Minibinder design against threonine synthase

This site on threonine synthase poses a problem of mixed chemistry. Aromatic and aliphatic side chains form a broad nonpolar surface, while the neighboring loops present charges and exposed backbone. A binder has to cover the oily part without leaving polar groups buried and unpaired. Nothing here has been made or assayed: every structure and binding outcome is a prediction.

Target sequence: MKKLIFFAALIMSLSACRDDKKTTEEDPRVEGTEFDSTGVEAPDGDPKNAQTNIEKTYPATLQTVFTAHGGLDHWKKMNNLCFEMKGKNGLETHTVSLPDRKTKIETKDWSIGKDGKGVWLLKHDLGYEGNPVFYHNLMFYFYAMPFIISDPGINYEAVAPTELDGKLYNGLKVSYDKGVGDSPEDEYILYFEPDTNKMVWLAYTVTFKDQKKSDDWHYIKYDKWQDVNGLLLPEKLTWWNVENGKPKGEKMDIKFDKVTATETMLDTEVFAKPAEAEYVQ

Starting binder, with 65 residues and three helices: SFFDSFFDFLFYPQFFIFFRLYVAYNGKKLTSEELNRFKEIMKNYFFDGDELTDDEKEFLKKLFR

Backbone model:
Amino acid sequence: MKKLIFFAALIMSLSACRDDKKTTEEDPRVEGTEFDSTGVEAPDGDPKNAQTNIEKTYPATLQTVFTAHGGLDHWKKMNNLCFEMKGKNGLETHTVSLPDRKTKIETKDWSIGKDGKGVWLLKHDLGYEGNPVFYHNLMFYFYAMPFIISDPGINYEAVAPTELDGKLYNGLKVSYDKGVGDSPEDEYILYFEPDTNKMVWLAYTVTFKDQKKSDDWHYIKYDKWQDVNGLLLPEKLTWWNVENGKPKGEKMDIKFDKVTATETMLDTEVFAKPAEAEYVQ
Amino acid sequence: SFFDSFFDFLFYPQFFIFFRLYVAYNGKKLTSEELNRFKEIMKNYFFDGDELTDDEKEFLKKLFR
């Protein structure tokens, strides 16, 4: 039996991203993807957010990367993120509450979300084949790179400059504190353009217990970026084929449209299970 | 088979990256044995197409709650 994560394609001029149940005064998608440069100097940043940011230290290289992507402090002021992506089965609209990372995914055939009680699934027909527990947050964590690796409990180690697809990159290996699963043979590396400090590659391996360290590398290229309310967020992610542990030729891509991020705090009702939906076991 | 699972194979390894980030963000404690069990469950589920057992479902609920 084959188990698939669905991608849905819906050709709509307007997505649910613009209906967050709160004011959308600073919705960049309403303004046709134009970046509001005055939004970079948004009203005095919340001192509590700035204090939280200052308490964790980051390597100088990573701080420069965050700055190239619009700034970690600016990212942390955002309270919502919405993006559309074209999936296998059509268009998916992802809505994220950034402070607690609740996510809702909506398509014409199904919706997935998480509220305070659990993960729920709404099917309109036979529209969803997959596991909502596994999928509901998955794409957000890849979409929010590099900012997502600022989280507590993550540690960093510089790696030697590495040639990928004919070009040399600086890299930063990610590891985790003890108590969140010690797996030193798994590798997770972000690669950055040396001149611009923009993220370009995510490289990773998974090693299973009682097996030798994996040399089965996987690569995602962050090869196109767009300006969203002062942040540099992905426009396209590309998975690559691998030969001899290095990326060789594109395999498939995912494009992201109608991306918005604002300081508006979403109502919890946005993520609440609809009456017709079922909690997933 | 490998061909029938090509799409799952594409997302399968990156799911572990997501899981590690998710656990770290939520402040959950995770032993190495729990991580290894998670890896084996996901391999069997995505690669082999195995149904999750009731015990595996309960284990996963703890990890993702």

Binder helix 1 lies along target L138, Y141, F142, Y204 and W239. The following loop and helix 2 meet the target loops around G181 and F208, and helices 2 and 3 both reach target F134. Each design mutates the template, meaning the best binder so far, and is compared with it.

1. F9→E + Q14→M + F18→Y scores above the starting binder and becomes the template. All three mutations lie in helix 1. F9 has no steady partner, whereas E9 forms a salt bridge with target K251. M14 gives up glutamine's hydrogen bonds to target Y204 and W239 but stays against F142 and W239, rings that plausibly suit a flexible nonpolar chain. Y18 keeps the same target neighbors, N137, L138 and Y141. Binder F11 and F46 lose contact with target W239 and F134, respectively. The gain cannot be assigned to any one mutation.

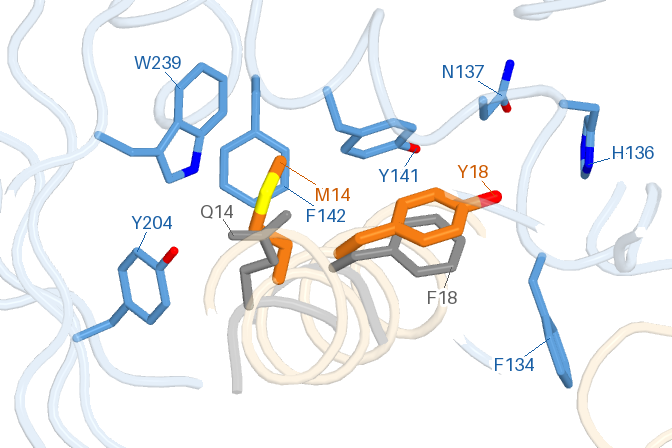
F18→Y and Q14→M near target N137, Y141, F142, Y204 and W239, with old side chains in gray, new ones in orange and target residues in blue. Throughout, dashed lines are the polar contacts of just the one model drawn; only those that persist from model to model count as bonds in the text.

2. I17→W + K43→E + F64→H scores about level with the template, which is retained. In helix 1, tryptophan keeps isoleucine's contacts with target F142, Y188 and Y204, adds M145, L190 and L202, and hydrogen-bonds to Y176. Binder E43 still rests on target F208, and H64 on target V133 and F134. The binder shifts, bringing its F2 onto target N131 and F134 while losing other contacts, including the E9 salt bridge. Gains and losses may cancel.

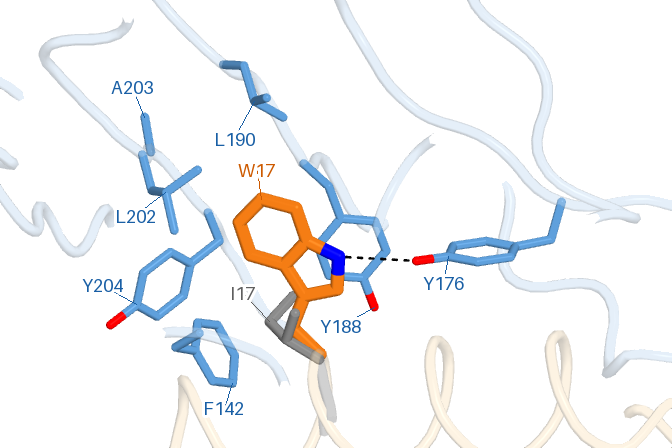
I17→W among target F142, Y176, Y188, L190, L202 and Y204.

3. R65→H leaves predicted binding essentially unchanged and is not kept. The binder's terminal arginine has no steady target contact, and histidine only grazes target V119 and Q281. Although the pose moves, neither side chain seems to contribute much.

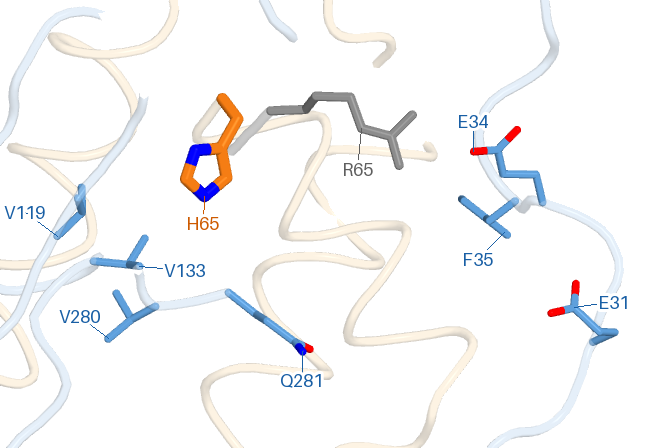
R65→H with target V119, V133, V280 and Q281.

4. With E40→M, the design scores about the same, so the template stands. This helix 2 glutamate only brushes target F208, while methionine settles against the ring. The pairing is chemically reasonable, but perhaps too peripheral to matter.

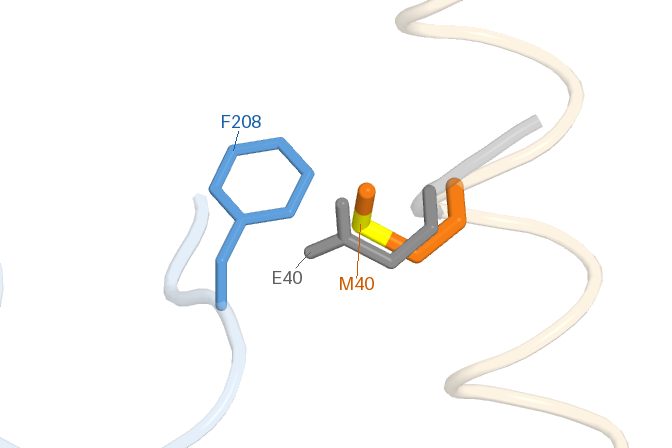
E40→M beside target F208.

5. F15→M + Y45→P + K61→L scores on a par with the template and is set aside. The binder shifts, and M15 in helix 1 keeps target F134 but loses L138. P45 in helix 2 drops tyrosine's contact with target K3, while L61 in helix 3 adds target V133 alongside Q281. The new nonpolar contact may offset the lost ones.

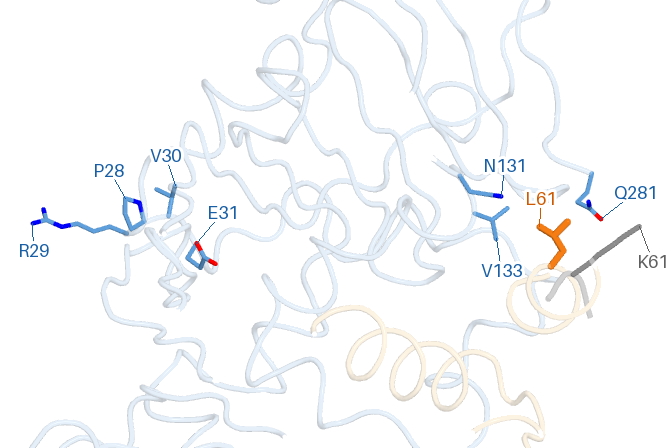
K61→L near target N131, V133 and Q281.

6. The I17→P design is predicted to bind more tightly and becomes the template. Proline keeps target Y188 and Y204 but no longer reaches F142. The pose changes, and binder Y45 leaves target K3. These losses do not explain the gain. Proline restricts the backbone and lacks an amide hydrogen, so it may reshape helix 1, one turn after binder P13, in a way that seats it better.

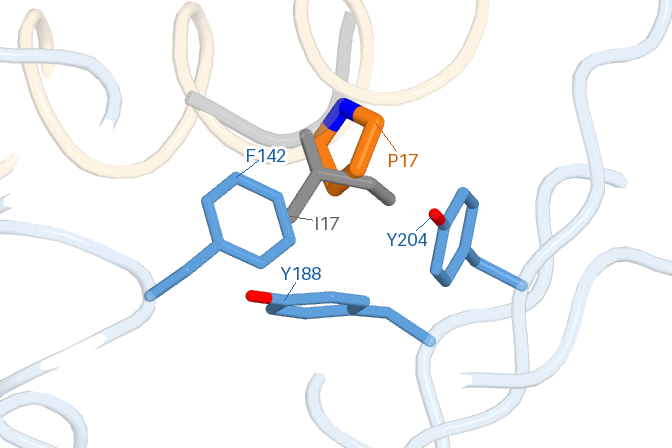
I17→P against target F142, Y188 and Y204.

7. E40→Y makes no clear difference to predicted binding, and E40 stays. Tyrosine lies against target F208, which glutamate hardly reaches. In the shifted pose, binder L21 meets target Y176 and binder N36 hydrogen-bonds to the backbone of target K209. As with methionine, covering F208 from this position brings no evident benefit.

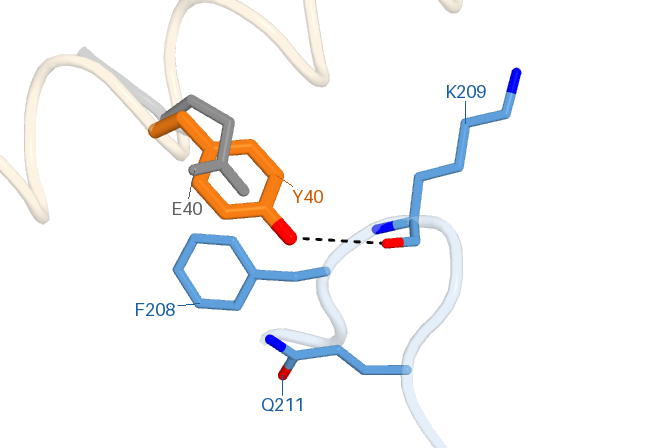
E40→Y beside target F208, K209 and Q211.

8. F16→I + Y45→H + L52→F scores far below the template and is dropped. No reliable placement emerges, so the new contacts are unknown. In the template, F16 covers target V206 and F208, Y45 now rests on target F134, and loop residue L52 skims target N131. Altering two aromatic contacts at once could loosen both helices 1 and 2, though the bulkier F52 may also interfere.

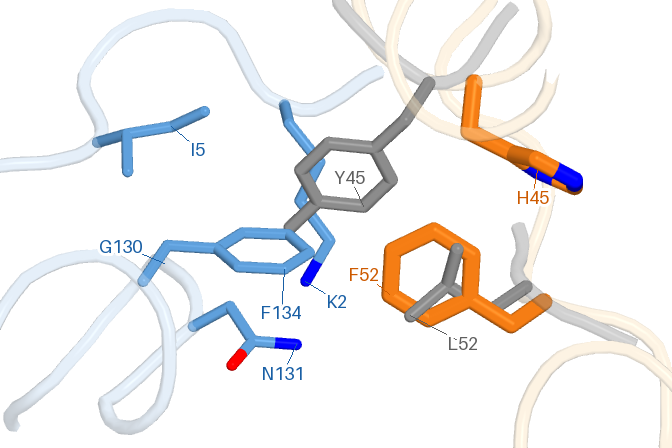
Y45→H and L52→F laid onto the template's pose, near target G130, N131 and F134.

9. The F16→I + Y22→H design is predicted to bind more weakly and is not carried forward. In helix 1, I16 holds target V206 but loses F208. H22 loses tyrosine's hydrogen bond to target K114 and only grazes N137 and Y141. As the binder moves, its P13 gains target Y204, while its F7 and A24 leave target M252 and G153. Both replacements are shorter, so lost reach is a plausible cause. The milder setback suggests that I16 alone does not account for design 8.

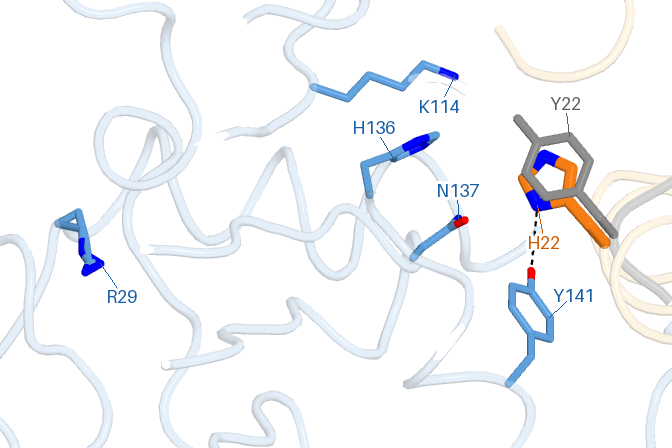
Y22→H with target K114, H136, N137 and Y141.

10. K39→T + Y45→F falls far below the template, which stays, and yields no trustworthy pose. In helix 2, K39 normally forms a salt bridge with target D186, hydrogen-bonds to S183 and the T207 backbone, and lies along V206 and F208. Threonine is short and uncharged, so it probably cannot maintain this network. Removing the Y45 hydroxyl near target F134 looks gentler, but its effect is not isolated.

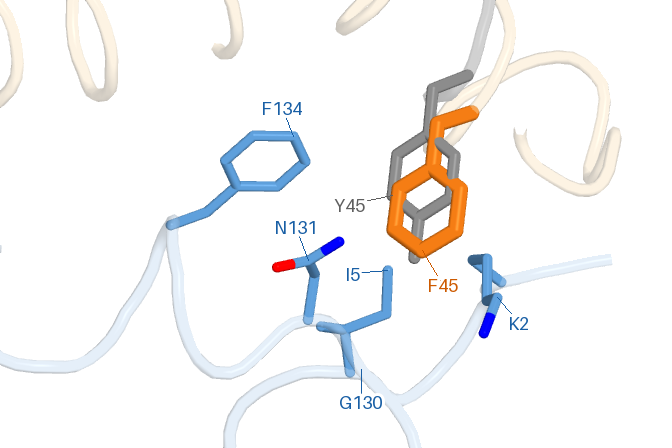
Y45→F overlaid on the template's pose, with target G130, N131 and F134.

11. For K29→Y + N36→R + Y45→P, predicted binding is much weaker, and the template is kept. The variant cannot be placed with confidence. Before mutation, loop residue K29 lightly touches target G179, while N36 and Y45 in helix 2 rest on target K209 and F134. Arginine might repel K209, and proline might disturb the helix. P45 is tolerated in design 5, however, so any harm from it would depend on the template or the accompanying mutations.

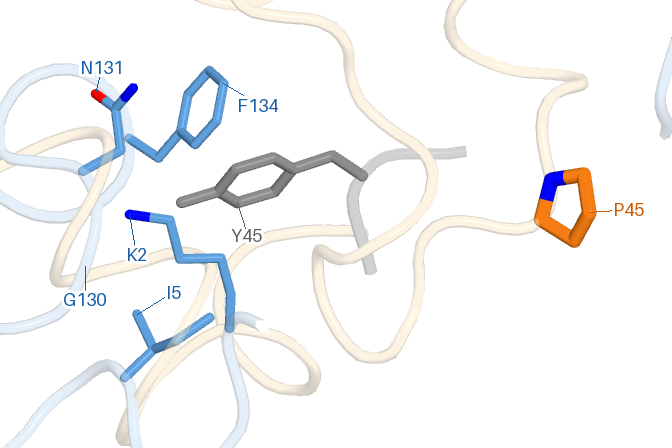
Y45→P placed on the template's pose, near target G130, N131 and F134.

12. L10→E + P17→Y scores far below the template and is discarded, with no dependable structure to inspect. Binder L10 lies against target W239, K251 and M252, and burying a carboxylate there is probably costly despite the nearby lysine. Tyrosine also removes the favorable proline beside target Y188 and Y204. Bulk alone is a doubtful explanation, since design 2 accommodates tryptophan at that position.

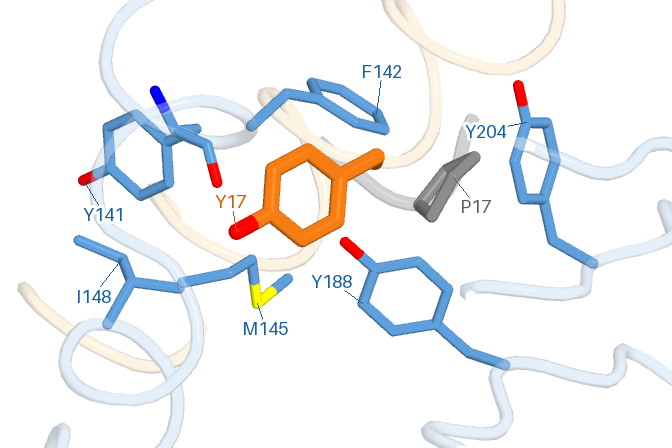
P17→Y laid onto the template's pose, among target F142, M145, Y188 and Y204.

13. The R20→Y + Y25→V design is predicted to bind far more weakly, leaving the template in place. Its pose is uncertain. In the template's helix 1, R20 lies on target Y176, pairs with D186 and hydrogen-bonds to the V180 and G181 backbone. Binder Y25 rests on target R101 and D151 and hydrogen-bonds to the P99 backbone. Tyrosine cannot supply arginine's charge, and valine has no hydroxyl, so either mutation could remove a polar anchor.

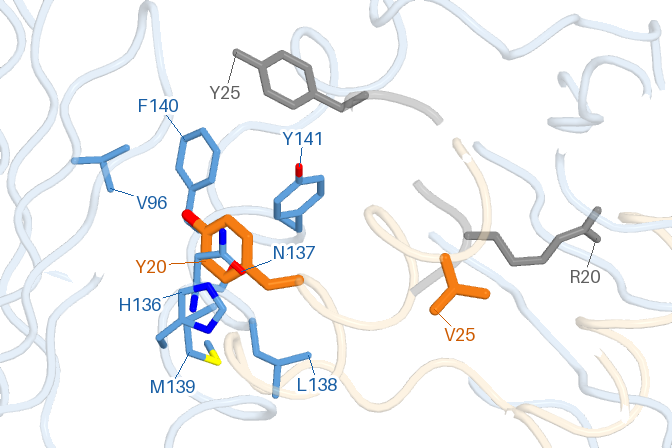
R20→Y and Y25→V overlaid on the template's pose, with target V96 and H136 through Y141.

14. L10→I + K28→I scores above the template and replaces it. I10 remains against target W239 and M252 while losing K251, preserving the nonpolar character that E10 removes. In the loop, K28 grazes target G179, and I28 lightly touches both G179 and V180. Binder Y22 gains contact with target N137. A better nonpolar fit is possible, but these small changes neither clearly explain the gain nor show which mutation supplies it.

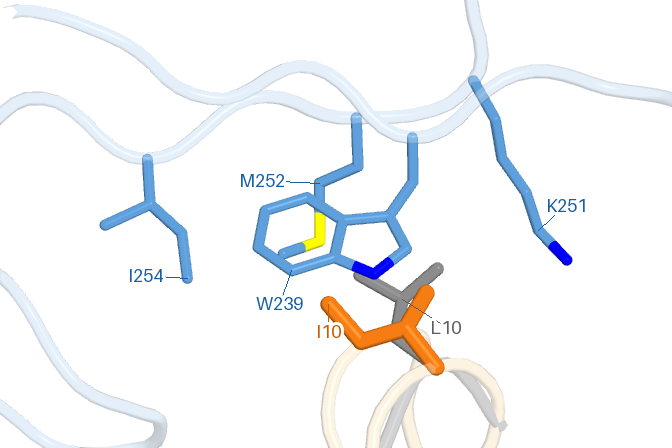
L10→I beside target W239, K251, M252 and I254.

Design 14 is the best overall. It carries F9→E + L10→I + Q14→M + I17→P + F18→Y + K28→I, scores far above the starting binder and has a confidently modelled interface.

Final sequence: SFFDSFFDEIFYPMFFPYFRLYVAYNGIKLTSEELNRFKEIMKNYFFDGDELTDDEKEFLKKLFR

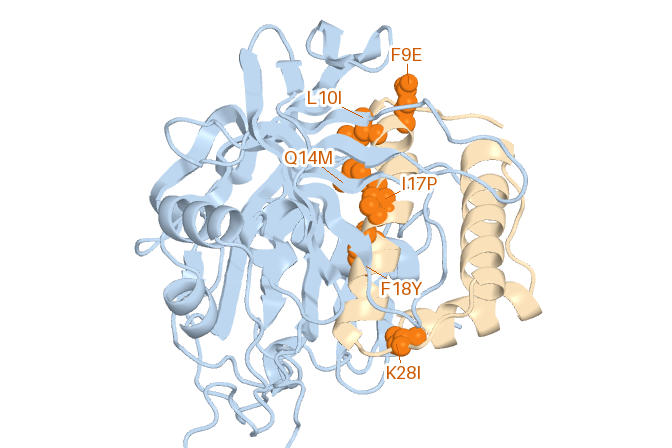
The whole final complex, with the target in pale blue, the binder in pale orange and side chains that differ from the start as orange spheres.

The predictions favor a largely nonpolar face on binder helix 1. Aliphatic I10 and M14 cover target W239, and aromatic F16, Y18 and Y22 reach target F208, L138 and Y141. Compact P17 sits against target Y188 and Y204, and is the only mutation shown to help on its own. Binder F15, M42, Y45, F46, L60 and F64 gather around target F134.

Around this core, the favored designs keep long, positive R20 and K39 for target D186 and the nearby loop backbone, Y25 for the target P99 backbone, and acidic E9 for target K251.

The predictions argue against a negative charge at binder position 10, shortening positions 16 and 22 together, and replacing the anchors at 20, 25 and 39, although each warning comes from combined mutations. Y45 is probably worth keeping where it meets target F134. Extra packing from binder positions 17 and 40 brings no evident gain, so the predictions favor a well-seated nonpolar core with intact polar anchors over simply covering more of the target.